The target was an antibiotic biosynthesis monooxygenase from Lentisphaera, possibly a single domain of it.

Target sequence: MITKWIEFQVAEESIEFFAKVMAGLESESKVEQGCVLYAVYQSKDDSSLFTVLESWASAEDLEAHRQAPHLKAFKSSCGDMILNKRALELDSITKEK

Starting minibinder sequence: SEEFRRAMEALLARLGMRGRAKALRRLRRRIERRFRRGELSPEEYEEAMEWLAELIDRFMDIDV

Backbone model:
């Protein structure tokens, strides 16, 4: 299982449009093969900050997601709106015994 | 033009993510403005937007 947390800071004038696109991206990503979790959030304290928490059953499933038409559409429509990005790949601290 | 394209790519290579985003947003607005003014045919507009998409894919690390 691959779990990633991603934070974007978005250009102020783009926030409303970006939020709409991310809602669509969440809906399309949730139904992909091997998608365990795909959730998009916007900070209550700073509306320019968005996060994605996502988990994929395998590296192959994540790679297929990276090649998906909806991800390509997201990049082409919103990629110039992102001012900063941080990403973490995460392990569960409560691994089964 | 090829010279303009090479200059844009060289600029983007030297910039960080914030600078790249600003330069690409300016490029997008320029393409849209030129098309709205009739300075680009539909085919030229489509080609320009494809180039913009290629630049974003190449210079913006935004996998989600």
């Amino acid at each position: 299982m691959i779990t990633k947390w991603i934070e974007f800071q978005v250009a102020e004038e783009s926030i409303e449009f970006f939020a709409k696109v991310m809602a669509g991206l969440e809906s399309e990503s949730k139904v992909e093969q091997g998608c365990v979790l795909y959730a998009v959030y916007q900070s209550k304290d700073d509306s320019s900050l968005f996060t994605v928490l996502e988990s994929w059953a395998s590296a192959e499933d994540l790679e297929a997601h990276r090649q998906a038409p909806h991800l390509k559409a997201f990049k082409s429509s919103c990629g110039d709106m992102i001012l900063n990005k941080r990403a973490l790949e995460l392990d569960s601290i409560t691994k089964e015994k | 033009s090829e010279e303009f394209r090479r200059a844009m790519e060289a600029l983007l290579a030297r910039l960080g993510m914030r600078g790249r985003a600003k330069a690409l947003r300016r490029l997008r607005r320029r393409i849209e403005r030129r098309f709205r003014r009739g300075e680009l045919s539909p085919e030229e507009y489509e080609e320009a937007m494809e180039w913009l998409a290629e630049l974003i894919d190449r210079f913006m690390d935004i996998d989600v």

All structures and outcomes below came from computational prediction rather than measurement, and real binding may differ.

The first mutant, p.Asp57Glu, lengthened a binder helix 3 residue that formed a salt bridge with target Lys75. The modelled interface was essentially unchanged, and the starting design remained the running best. Glu57 kept the bridge, suggesting that either acidic side chain could reach the lysine.

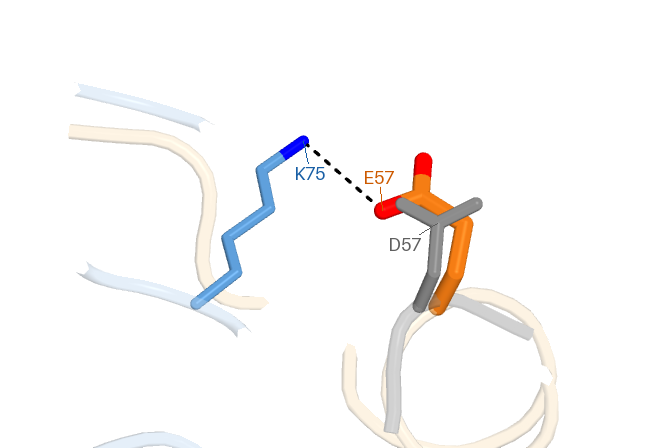
Close-up of p.Asp57Glu with target Lys75, showing the old side chain in gray, the new one in orange and target residues in blue. Throughout, dashed lines are the polar contacts of just the one model drawn; the description keeps to bonds found in a majority of the models.

Next, p.Glu2Ser changed a helix 1 residue with no lasting target contact, and p.Met17Arg replaced a helix 2 residue lying against target Leu83, Asn84 and Lys85. This mutant was inferior by the score. Arg17 touched the same residues, so contacts did not explain the decline. A positive charge near target Lys85 may have been unfavorable, although the edits were not separated.

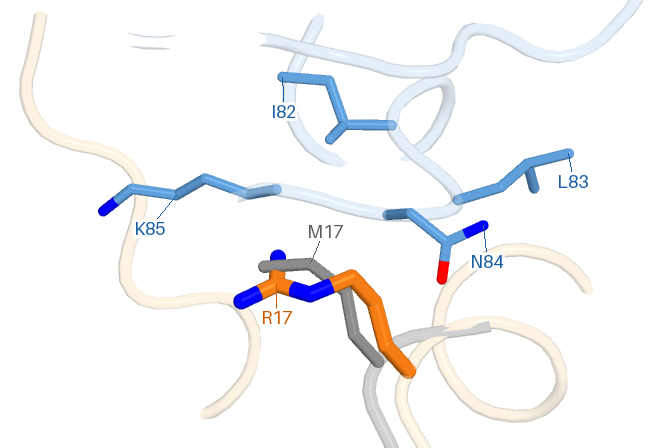
The p.Met17Arg site with target Ile82, Leu83, Asn84 and Lys85.

In the binder's C-terminal loop, p.Asp61Pro replaced a residue that held target Lys85 through a salt bridge and a backbone hydrogen bond. The score barely moved, and the edit was not retained. Pro61 preserved only the hydrogen bond, so the salt bridge appeared dispensable.

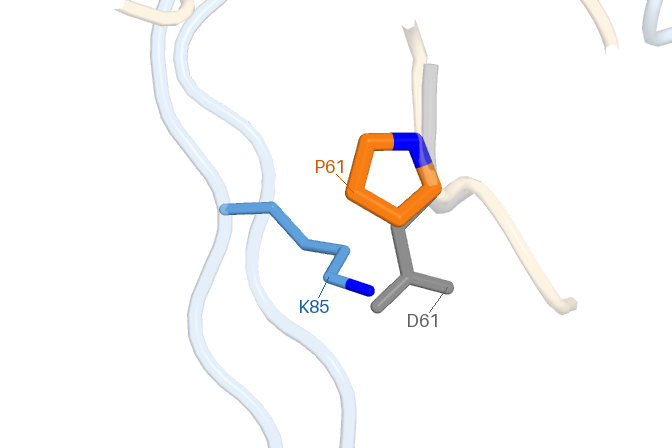
Close-up of p.Asp61Pro beside target Lys85.

One mutant combined p.Met17Lys, p.Arg18Ala and p.Asp61Gln. Binder Met17 had rested on target Leu83 to Lys85, Arg18 on Leu83, and Asp61 had bonded to Lys85. The modelled interface deteriorated sharply, and the binder could not be placed reliably. Disturbing several contacts along one target strand together may have been responsible.

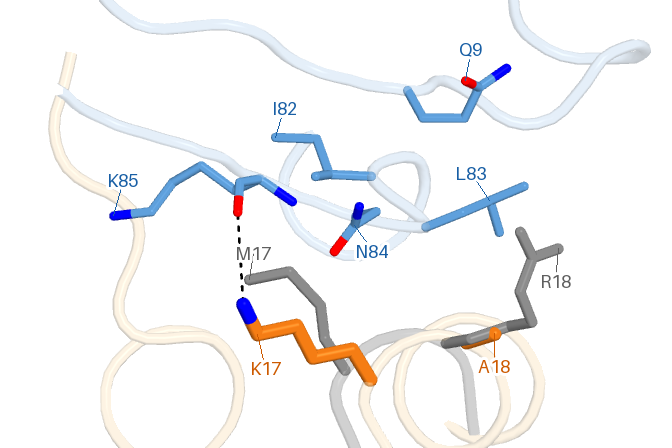
The p.Met17Lys and p.Arg18Ala sites with target Gln9 and Ile82 to Lys85.

The edit p.Ala13Arg altered a helix 1 position that did not consistently touch the target. The result was comparable to the running best, which stayed in place. Arg13 also found no stable partner, probably because it lay outside the interface.

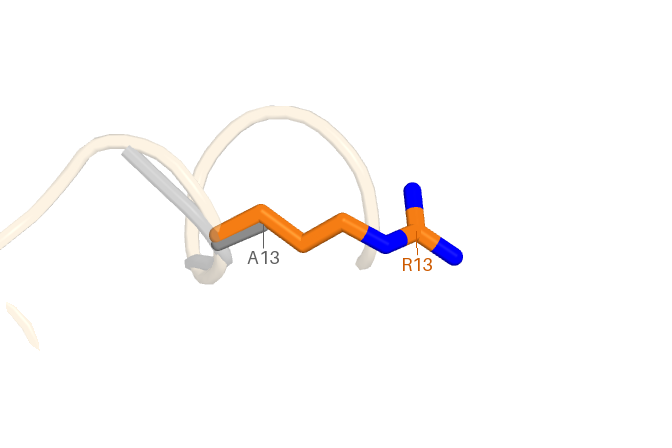
Close-up of p.Ala13Arg, with no target residue near enough to be drawn.

Helix 2 then received p.Ala21Gln, p.Leu24His and p.Arg25His. Binder Ala21 had sat against target Asp80, and Leu24 had grazed it. Arg25 had lain along Asp80, hydrogen-bonded to its backbone and formed a salt bridge with target Glu13. By the score this mutant was greatly inferior, and its placement was uncertain. Histidine, shorter and mostly uncharged, probably could not replace the arginine, though the other edits may have contributed.

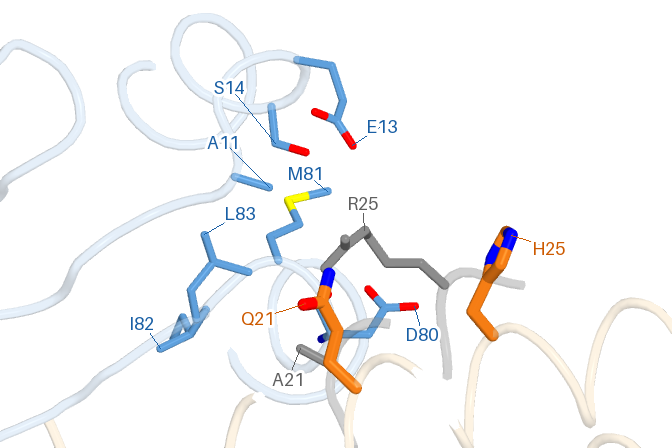
The p.Ala21Gln and p.Arg25His sites with target residues including Glu13, Asp80 and Leu83.

At the binder's C terminus, p.Val64Ala trimmed a residue that nestled against target Ile6, Phe8 and Phe74 while its backbone hydrogen-bonded to Tyr38 and His65. The modelled interface improved, and this mutant became the running best. Ala64 kept the phenylalanine contacts and hydrogen bonds but left Ile6, and binder Asp61 lost its salt bridge. Lost contacts did not explain a gain, but a smaller side chain may have let the terminus settle more easily into the pocket.

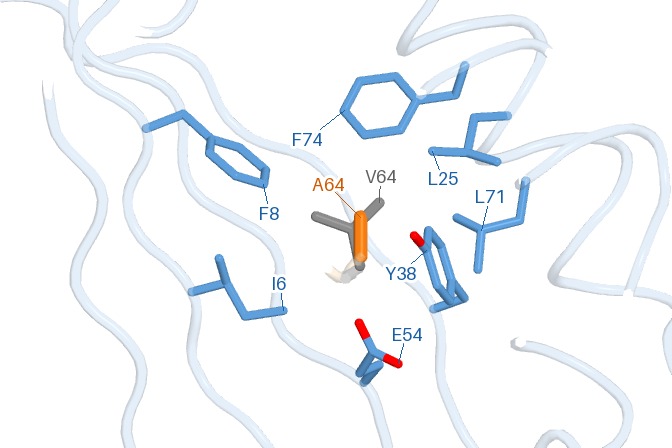
Close-up of p.Val64Ala with target residues including Ile6, Phe8, Tyr38 and Phe74.

On that background, p.Arg18Val, p.Ala21Pro and p.Ala64Leu changed residues that had touched target Leu83, Asp80 and the pocket phenylalanines, respectively. A large deterioration of the modelled interface followed. Leu64 additionally reached target Ile6 and Met22, and Pro21 met Ile82 and Leu83. However, Val18 had no stable contact, and binder Met17 came away from the target strand. Proline, which cannot donate a backbone hydrogen bond, may have distorted helix 2.

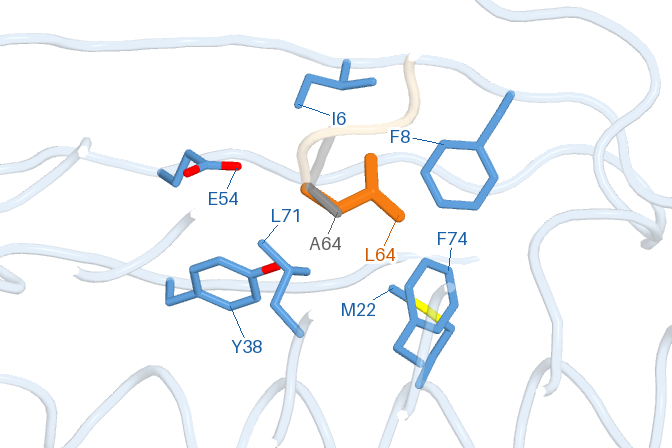
The p.Ala64Leu site with target residues including Ile6, Phe8, Met22 and Phe74.

The following mutant paired p.Leu24Tyr, at a position skimming target Asp80, with p.Ala64Met, in the pocket by target Phe8 and Phe74. It proved far inferior by the score and yielded no dependable binding geometry. Both side chains were larger, so crowding at either site was plausible.

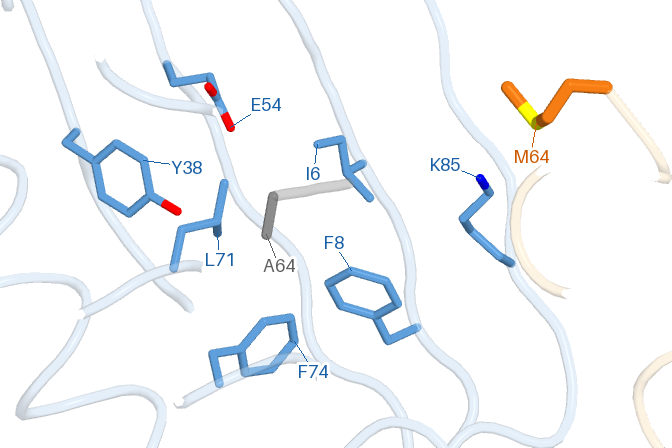
The p.Ala64Met edit laid onto the earlier design's pose, with target residues including Phe8, Tyr38 and Phe74.

With p.Arg25Ile and p.Ala64Lys, the edits fell on the arginine linking target Glu13 and Asp80 and on the pocket alanine. The modelled interface deteriorated severely, leaving the binder's position unresolved. Isoleucine could not supply the arginine's polar bonds, and lysine brought length and charge to a largely nonpolar site. Either might have sufficed.

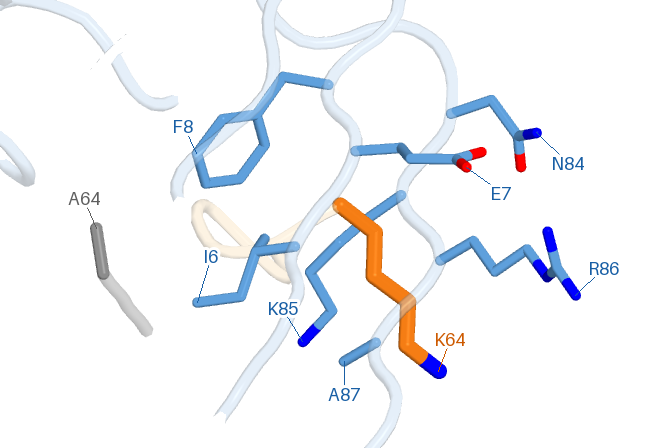
The p.Ala64Lys edit overlaid on the earlier design's pose, with target Ile6 to Phe8 and Asn84 to Ala87.

Another mutant joined p.Arg28Leu with p.Ala64Met at the terminal pocket. Binder Arg28, in helix 2, had formed a salt bridge with target Asp80 and a hydrogen bond to the Ser76 backbone. This design was also much inferior by the score, with no trustworthy placement. Leucine could make neither bond, but its effect could not be separated from that of methionine.

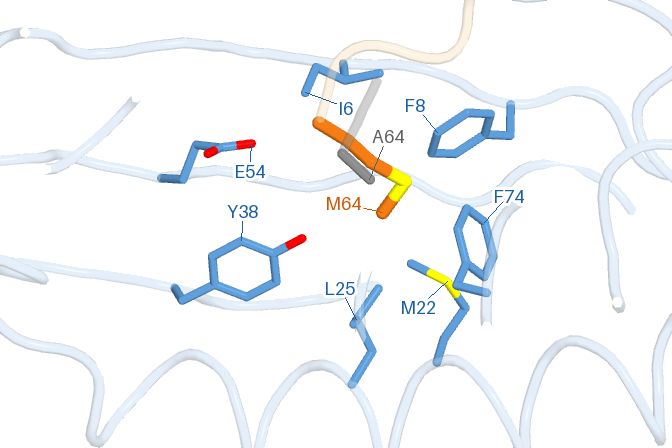
Close-up of p.Ala64Met with target residues including Phe8, Met22, Leu25 and Phe74.

The edits p.Phe4Met, p.Ala53Tyr and p.Asp61Pro were then made together. Binder Phe4 had no regular target contact, Ala53 in helix 3 only brushed target Ser76, and Asp61 retained its backbone bond to target Lys85. The mutant was superior by the score, and all three edits entered the running best. Tyr53 lay against Ser76, which binder Ile56 no longer touched, while Pro61 kept the backbone bond and Met4 stayed clear of the target. Broader coverage by tyrosine or a stiffer loop may have helped, although proline alone had earlier been neutral.

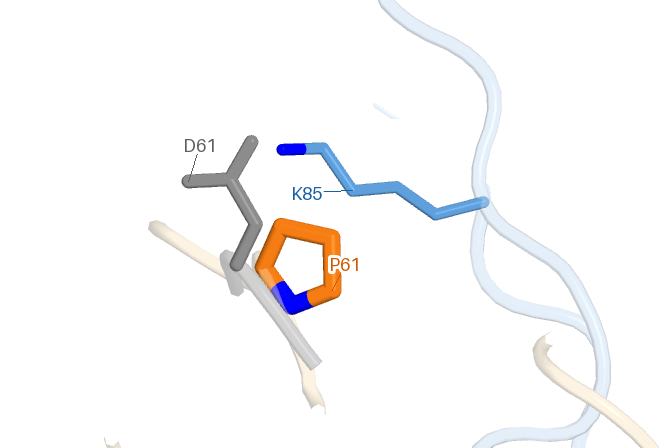
The p.Asp61Pro site with target Lys85.

Next came p.Glu3Arg in helix 1 and p.Lys22Asp in helix 2, where neither original residue had a persistent target contact. The modelled interface improved, making this the running best. Arg3 remained uninvolved and Asp22 only grazed target Leu83, but binder Arg29 gained a salt bridge with target Glu13, and Arg25 reached target Ala11. The benefit was probably indirect, perhaps from altered charge balance positioning these helix 2 arginines.

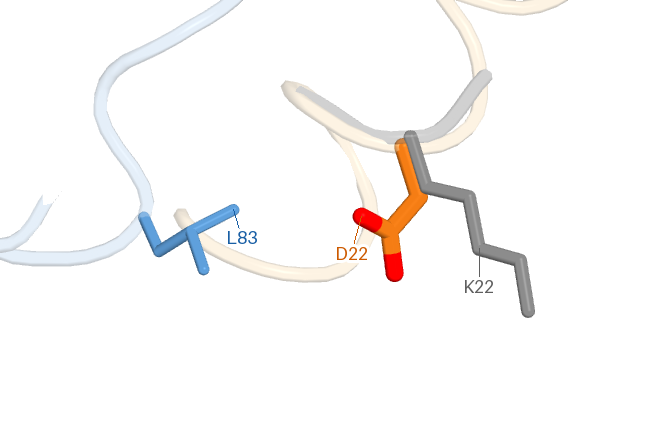
Close-up of p.Lys22Asp near target Leu83.

The edit p.Arg18Lys replaced a residue that leaned on target Leu83 and shared a backbone-to-backbone hydrogen bond with it. No appreciable change in score resulted, and arginine was kept. Lys18 reproduced both interactions, which apparently did not require arginine's guanidinium group.

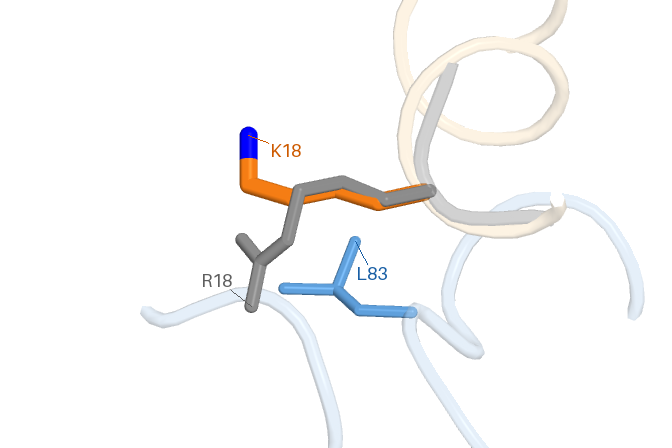
The p.Arg18Lys site with target Leu83.

A further mutant carried p.Tyr53Leu, p.Met60Phe and p.Ala64Glu, at residues touching target Ser76, Gly79 and the pocket phenylalanines, respectively. The modelled interface deteriorated greatly, and no convincing complex emerged. Burying a glutamate near aromatic residues and target Glu54 was probably costly, though the changes to helix 3 and the loop could also have mattered.

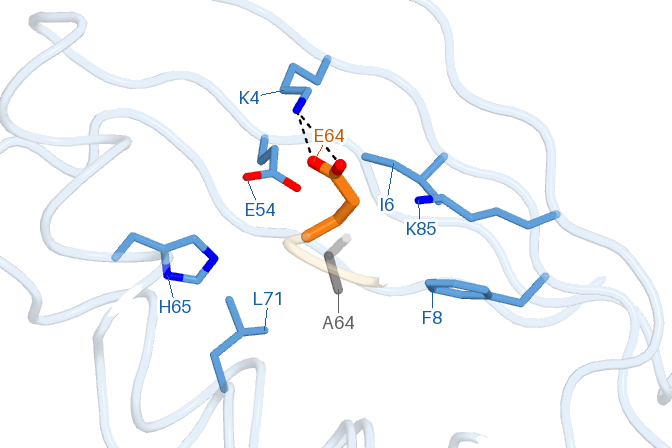
Close-up of p.Ala64Glu with target residues including Phe8, Glu54 and His65.

With p.Met17Phe, an aromatic ring replaced the methionine now lying on target Ile82, Asn84 and Lys85. The mutant scored level with the running best and was not adopted. Phe17 added contact with target Leu83, while binder Ile62 lost target Phe74. The position seemed to accept either large nonpolar side chain.

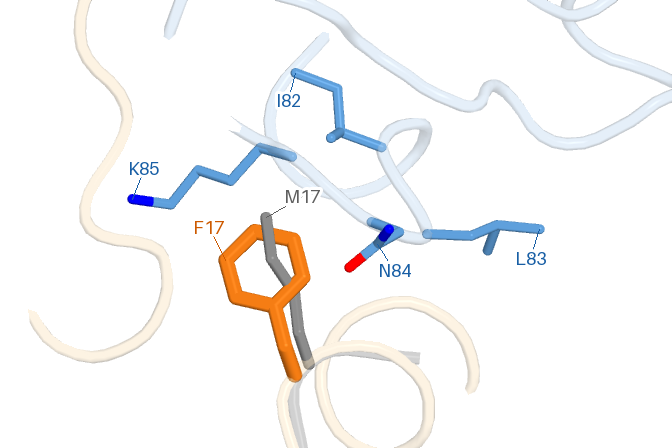
The p.Met17Phe site with target Ile82 to Lys85.

The combination of p.Arg25Lys, p.Arg29Lys and p.Pro61Asp changed the arginines paired with target Glu13 and the proline whose backbone bonded to target Lys85. It was inferior by the score. Lys25 kept the Glu13 bridge but lost target Ala11 and the bond to the Asp80 backbone, and Lys29 disengaged. Salt bridges gained from binder Asp61 to target Lys85 and from binder Glu50 to target Lys72 did not compensate. Arginine's longer reach and ability to bond in several directions probably mattered here.

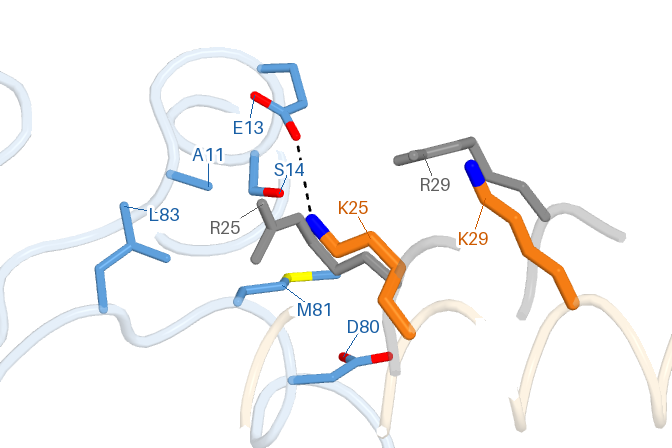
The p.Arg25Lys and p.Arg29Lys sites with target residues including Ala11, Glu13 and Asp80.

The single edit p.Arg28Asn shortened the residue bonded to target Asp80 and the Ser76 backbone. The modelled interface deteriorated drastically, and the binder had no reliable position. Asparagine presumably lacked the necessary length and charge, consistent with the earlier mutant carrying leucine there.

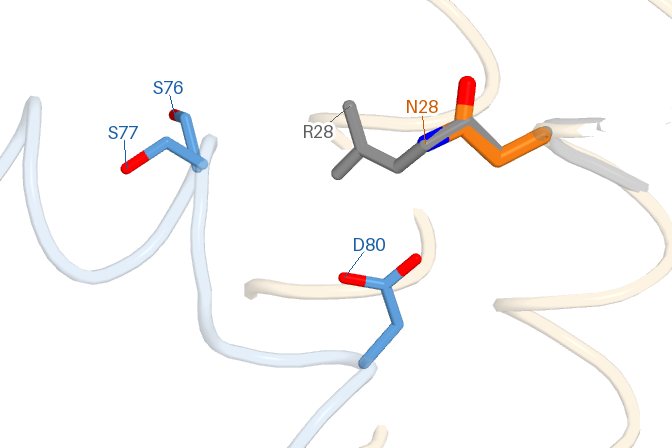
The p.Arg28Asn edit laid onto the earlier design's pose, with target Ser76, Ser77 and Asp80.

The edit p.Arg25Lys, at the residue spanning target Ala11, Glu13 and Asp80, was also paired with p.Asp63Trp, at a loop residue forming salt bridges with target Lys4 and Arg66. The mutant was markedly inferior by the score. Lys25 again lost the Asp80 backbone bond, and Trp63 merely rested on Arg66. Binder Ile56 and Ile62 also left target Asp80 and Phe74, respectively. Weakening both polar anchors together likely accounted for the large decline.

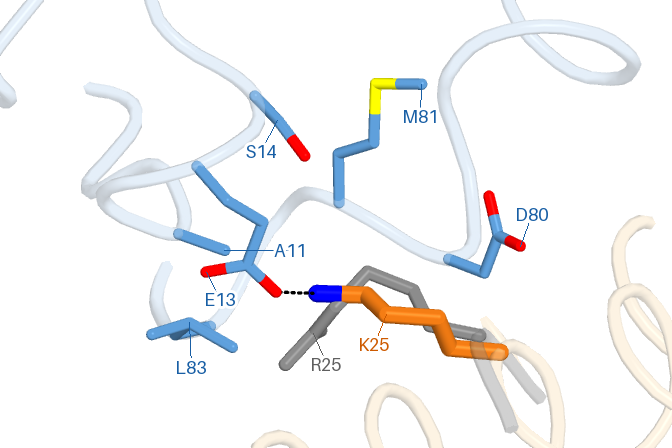
Close-up of p.Arg25Lys with target residues including Ala11, Glu13 and Asp80.

The overall best design carried p.Glu3Arg, p.Phe4Met, p.Lys22Asp, p.Ala53Tyr, p.Asp61Pro and p.Val64Ala. It was far superior to the start by the score, and its interface was predicted with confidence.

Final sequence: SERMRRAMEALLARLGMRGRADALRRLRRRIERRFRRGELSPEEYEEAMEWLYELIDRFMPIDA

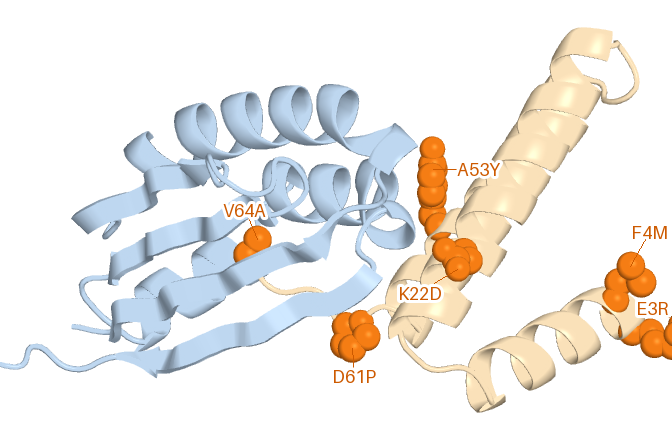
The final complex, with the target in pale blue, the binder in pale orange and side chains differing from the start as orange spheres.

For this target, the predictions favored arginines at binder positions 25, 28 and 29, facing target Glu13, Asp80 and nearby backbone, with the clearest evidence for Arg28. They also favored a small terminal Ala64 against target Phe8 and Phe74, its backbone bonded to Tyr38 and His65. The preferred design had acidic residues at binder positions 57 and 63 opposite target Lys75, Lys4 and Arg66. Binder Tyr53, Ile56, Met60 and Ile62 covered the target surface from Phe74 to Ile82. Along the adjoining strand, binder position 17 accepted methionine or phenylalanine, position 18 arginine or lysine, and position 61 needed no charge. The predictions disfavored shortening or neutralizing Arg28. Replacing Arg25 or Asp63, placing a positive charge at 17 or proline at 21, and enlarging or charging residue 64 also accompanied poorer modelled interfaces, although only in combination with other edits.